# Mutational analysis of a minibinder against a HipA domain-containing protein

The target is a HipA domain-containing protein from Gammaproteobacteria. Its site is a mostly helical surface bordered by loops, and the binder is a helical miniprotein of 66 residues.

Target sequence: MINRENIFQECNQIVDIASWPVHENFEVFTEGARNKSLRVCPPDSGYDFCLPNHKYLFKEAIKSAKDSSKPRHPDQYWAEVIAFHIGRLMQLEVPPAFIAINSETGEPGSLIEWFTGYTDVEERSSPGGDHMQSMIPDYDREKGRKHNLLDILKFSRAMAIGKRLTHDWREYWGLCLCFDALIGNTDRHQENWRVIWNPDGTARLSPYFDNGTSLGHEIFPPFSSYIRDQNRLNAYVRRGRHHM

Starting binder: MDKEKIRKLVKRLAIAVANEDQKEAKKVMKELVKEMIKYGFEEGAKALKEFHEVFVDEYKKEMEKR

Each step mutates the parent, meaning the best design so far. All structures and binding effects are computed rather than measured, and they may be mistaken.

## Step 1: L13D+V33I

Binder Leu13, in helix 1, rests on target Met90, while Val33, in helix 2, covers target Gly174 and Leu175. The predicted effect of L13D+V33I on binding is unfavorable, and the parent stays.

No reliable bound structure emerges. Aspartate probably pays to bury its charge beside methionine, although isoleucine could also crowd the target helix.

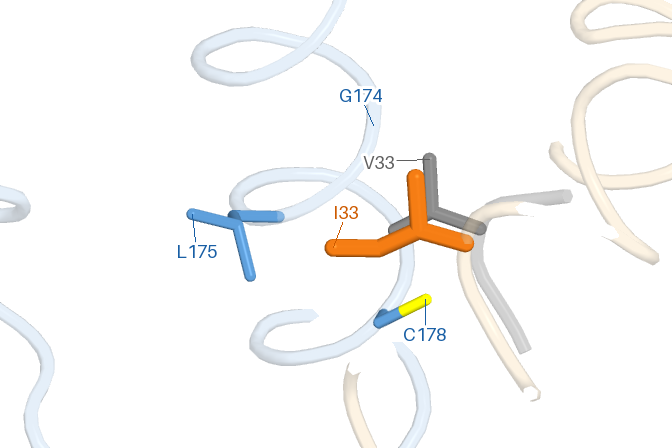
V33I near target Gly174, Leu175 and Cys178, with the old side chain gray, the new one orange and target residues blue. Dashes in these pictures mark polar contacts in a single prediction; only those that persist from model to model count as bonds in the text.

## Step 2: V10I+K60F

Binder Val10, in helix 1, contacts target Leu182. Lys60, in binder helix 3, forms a salt bridge with target Glu218 and touches Pro221. Compared with the parent, V10I+K60F shows a large loss of predicted affinity and is discarded.

Its placement is uncertain. Crowding at position 10 or a rigid ring at position 60 could be responsible.

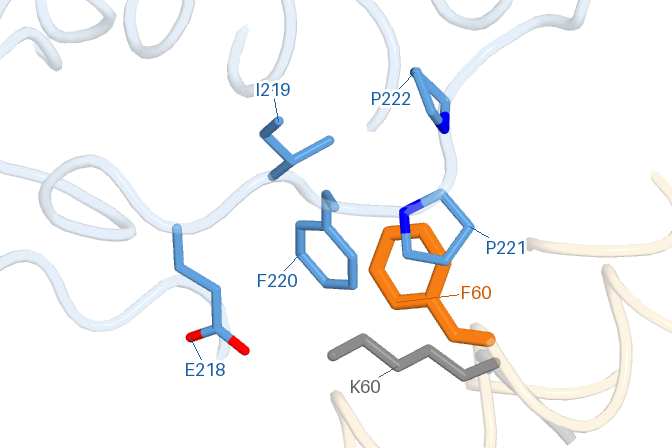
K60F laid onto the parent's pose, beside target Glu218 through Pro222.

## Step 3: V17F+Q22S

Binder Val17, in helix 1, lies against target Leu89 and Met90. Gln22, in binder helix 2, touches target Leu89 and hydrogen-bonds to Gln91. As modeled, V17F+Q22S appears to impair binding, so the parent is retained.

The new contacts cannot be assigned. Phenylalanine may be too bulky for the valine's space, and serine too short to replace glutamine's packing.

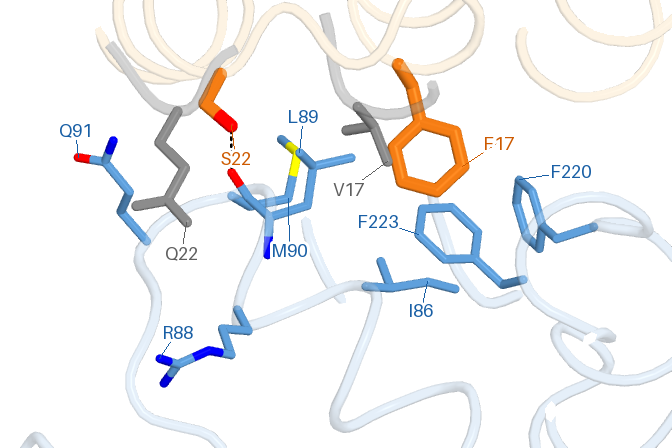
V17F+Q22S with target residues including Leu89, Met90 and Gln91.

## Step 4: F55V

Binder Phe55, in helix 3, spans target Met90, Leu182 and Phe220. With F55V, computed target engagement is reduced, and phenylalanine stays.

The variant has no dependable pose, but the loss belongs to this mutation alone. Valine likely cannot fill the hydrophobic space that the ring occupies.

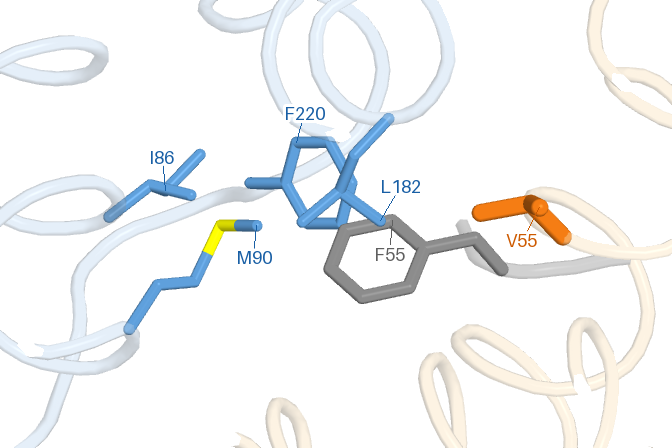
F55V among target Ile86, Met90, Leu182 and Phe220.

## Step 5: A25M+K30S

In binder helix 2, Ala25 grazes target Leu89 and Met90, and Lys30 just reaches target Glu171. A25M+K30S has an unfavorable predicted effect and is dropped.

The bound arrangement is unresolved. There may be little room for methionine, while serine gives up a possible attraction to the target glutamate.

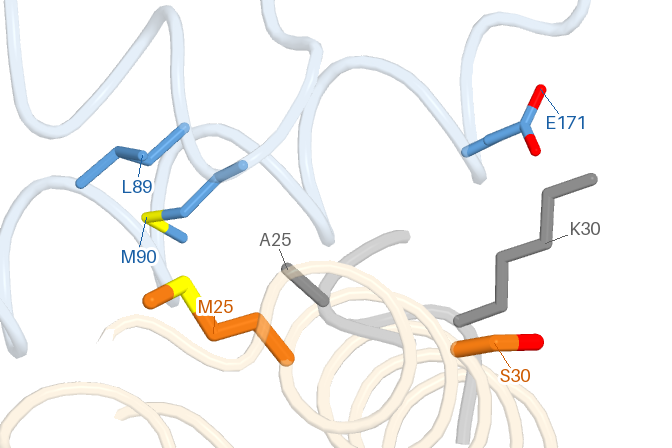
A25M+K30S near target Leu89, Met90 and Glu171.

## Step 6: V10A+L32R

Binder Val10 sits against target Leu182, and Leu32, in helix 2, makes marginal contact with target Cys178 and Leu182. Relative to the parent, V10A+L32R shows a steep loss of predicted affinity and is not kept.

No trustworthy complex results. Alanine could leave a cavity, and arginine brings charge to a nonpolar position that may support the binder's own core.

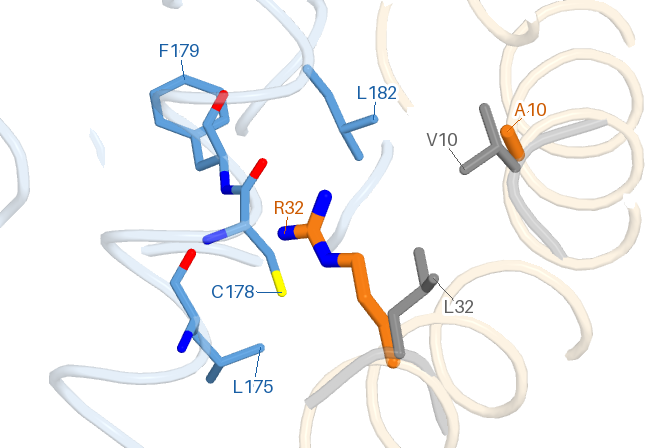
V10A+L32R laid onto the parent's pose, with target Leu175, Cys178, Phe179 and Leu182.

## Step 7: V17I+M29R

Binder Val17 meets target Leu89 and Met90, while Met29, in helix 2, nestles among target Met90, Leu175 and Cys178. In the model, V17I+M29R appears to weaken binding, and the parent stands.

The variant cannot be placed reliably. Arginine is probably a poor match for this hydrophobic patch, although added bulk at position 17 may contribute.

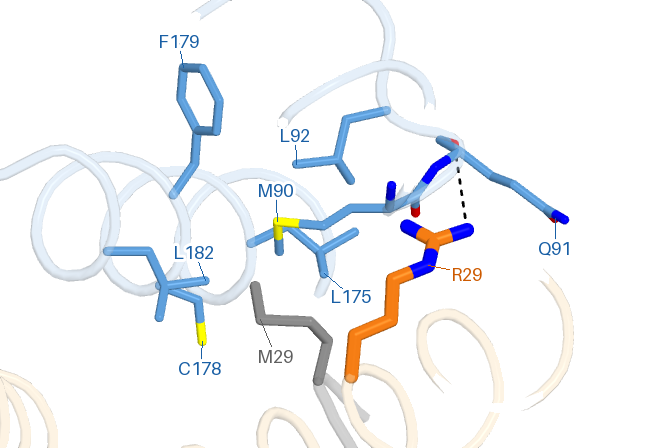
M29R with target residues including Met90, Leu175, Cys178 and Phe179.

## Step 8: Q22K+K26H

Binder Gln22 contacts target Leu89 and hydrogen-bonds to Gln91, which binder Lys26 also touches from the next turn of helix 2. Predicted engagement with Q22K+K26H is improved, and this variant becomes the parent.

Lys22 keeps the packing and makes a backbone hydrogen bond to target Gln91, despite lying near the like charge of target Arg88. His26 still touches Gln91 and adds a hydrogen bond to the target backbone at Met90. Binder Lys30 also gains a salt bridge with target Glu171. These polar contacts plausibly explain the gain, but neither mutation can be credited alone.

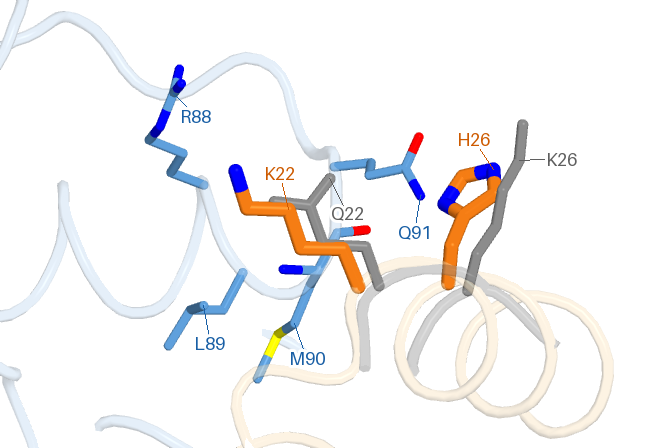
Q22K+K26H beside target Arg88, Leu89, Met90 and Gln91.

## Step 9: K60L

In the current parent, binder Lys60 no longer pairs with target Glu218 and only brushes Ile219. The computed effect of K60L is strongly favorable, and the mutation is carried forward.

Leu60 packs against target Pro222, while binder Val56 loses its contact with target Ile219. Leucine likely suits this nonpolar stretch better than an unpaired charge does. Phenylalanine in step 2 came with V10I and a different parent, so that result does not establish whether a ring fits here.

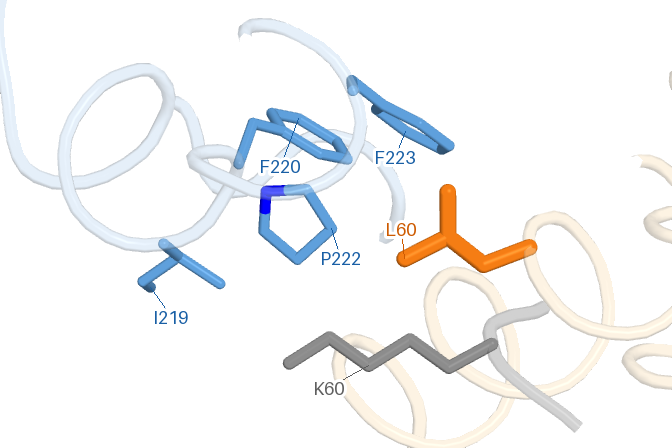
K60L near target Ile219, Phe220, Pro222 and Phe223.

## Step 10: E20D+A25M

Binder Glu20, in the loop after helix 1, leans on target Leu89, and Ala25 lightly touches target Leu89 and Met90. Against the parent, E20D+A25M shows a large loss of predicted affinity and is rejected.

The binder shifts position. Asp20 has no stable target contact, and Met25 lands on target Thr186. Binder Val10 leaves target Leu182, and binder Leu13 and Val17 leave target Met90. Together with step 5, this suggests that methionine is too large at position 25, though it is never tested alone.

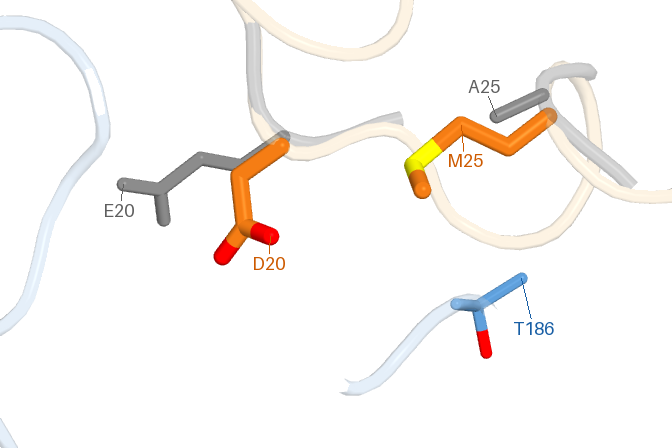
E20D+A25M with target Thr186, the parent binder laid onto the new pose.

## Step 11: L13F+K49M

Binder Leu13 contacts target Met90, and Lys49, in helix 3, rests on target Ala181. Modeling of L13F+K49M indicates severely impaired binding, so neither mutation is kept.

Without a credible pose, contacts cannot explain the loss. One possibility is that the aromatic ring overfills the space beside Met90.

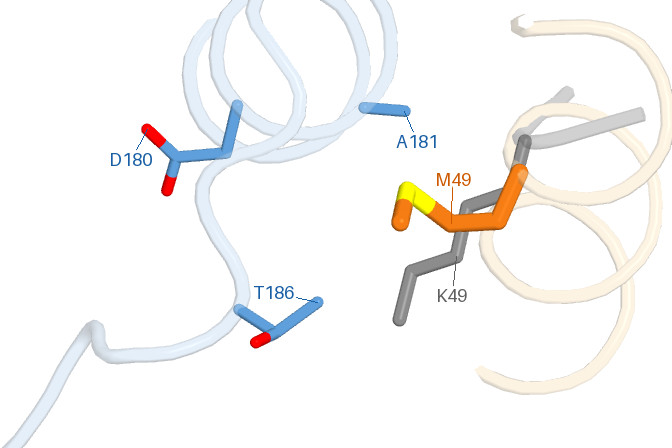
K49M near target Asp180, Ala181 and Thr186.

## Step 12: H26R

Binder His26 hydrogen-bonds to the backbone of target Met90 and lies against Gln91. With H26R, predicted engagement is comparable to that of the parent, which is retained.

Arg26 keeps the Gln91 contact but lacks the hydrogen bond, and binder Met29 loses its packing against target Phe179. The histidine's hydrogen bond therefore seems dispensable, at least with arginine in its place.

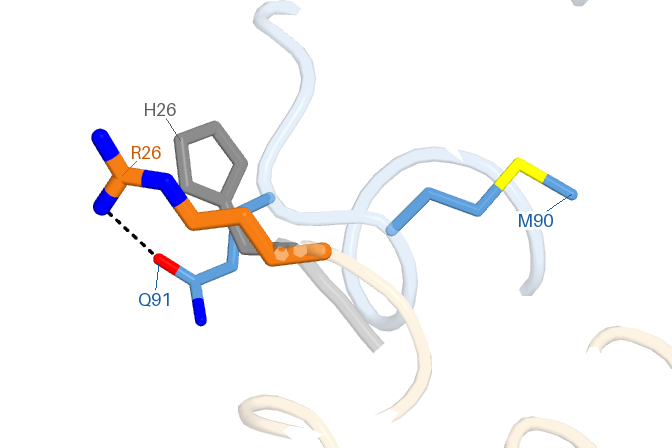
H26R beside target Met90 and Gln91.

## Step 13: L13R+M29K

Binder Leu13 and Met29 both touch target Met90, and Met29 also reaches target Leu175, Cys178 and Phe179. The predicted effect of L13R+M29K is strongly unfavorable, and the parent is unchanged.

No well-defined complex is obtained. As in steps 1 and 7, the likely cost is placing charge against a hydrophobic surface.

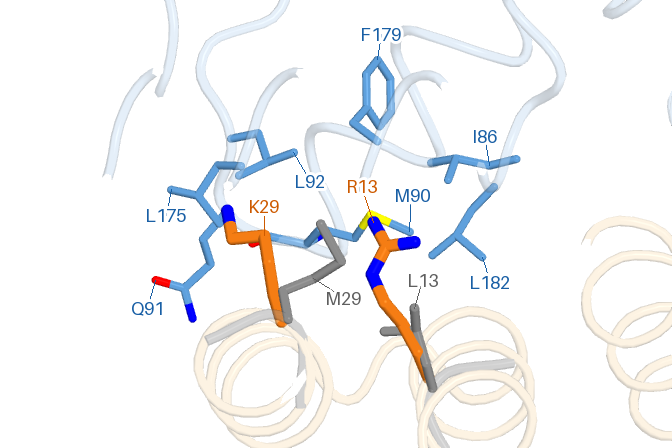
L13R+M29K laid onto the parent's pose, with target residues including Met90, Leu175 and Phe179.

## Step 14: L13V+A45E

Binder Leu13 lies on target Met90, and Ala45, in helix 3, on target Leu177. Compared with the parent, L13V+A45E shows a gain in predicted affinity, and both mutations are adopted.

Val13 only skims target Met90 and Leu182, while Glu45 keeps the Leu177 contact. Packing is lost between binder Met29 and target Leu175, and between binder Phe41 and target Gly174. These contacts do not explain the gain, and the two mutations' contributions cannot be separated.

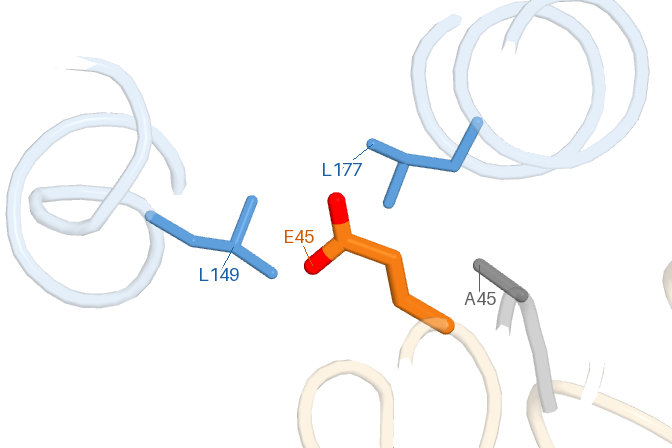
A45E near target Leu149 and Leu177.

## Step 15: E45Q+K49Q

Binder Glu45 contacts target Leu177, while Lys49 now scarcely reaches target Ala181. As modeled, E45Q+K49Q appears to leave binding about the same, and the parent stays.

Gln45 rests on Leu177 and Gln49 on Ala181. The charges seem inessential, although opposing effects could cancel.

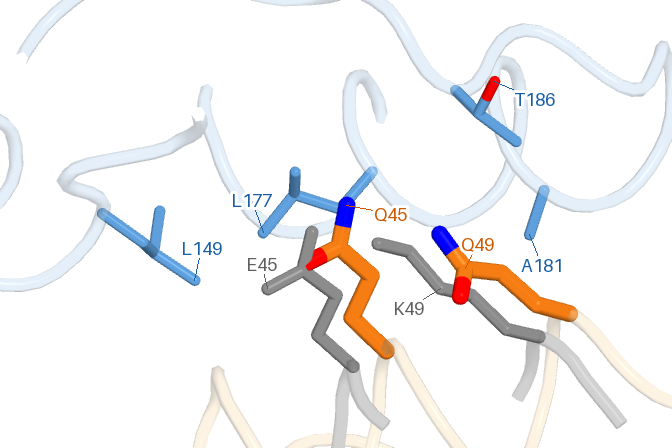
E45Q+K49Q with target Leu149, Leu177, Ala181 and Thr186.

## Final design and target preferences

The best design comes from step 14 and carries L13V+Q22K+K26H+A45E+K60L. It is predicted to bind far better than the starting binder, with a confidently modeled interface.

Final binder: MDKEKIRKLVKRVAIAVANEDKKEAHKVMKELVKEMIKYGFEEGEKALKEFHEVFVDEYLKEMEKR

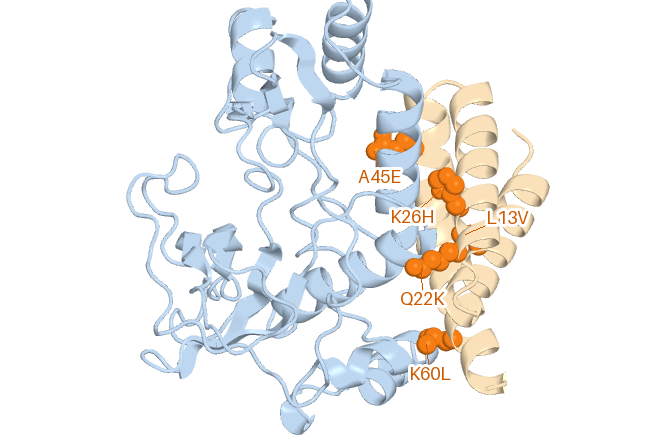
The final complex, with the target pale blue, the binder pale orange and side chains that differ from the start as orange spheres.

The predictions favor a closely fitted hydrophobic center over target Met90, Cys178 and Leu182, built from binder Val10, Val17, Met29 and the large ring of Phe55. Leucine at binder position 60, which lies on target Phe220 in the final model, gives the clearest single gain. Binder Met36, Phe41, Leu48 and Tyr59 extend the packing, and His52 hydrogen-bonds to the target backbone, but these positions are untested.

Polar residues suit the margins. Binder Lys22 and His26 are favored together beside target Gln91, with Lys30 pairing with target Glu171. Arginine at binder position 26, or glutamines at both 45 and 49, serve about equally well.

The predictions disfavor shrinking binder Phe55 to valine. Less certainly, because the evidence comes from paired mutations, they argue against charge at binder positions 13, 29 and 32, added bulk at 13, 17 and 25, and any change of size at 10.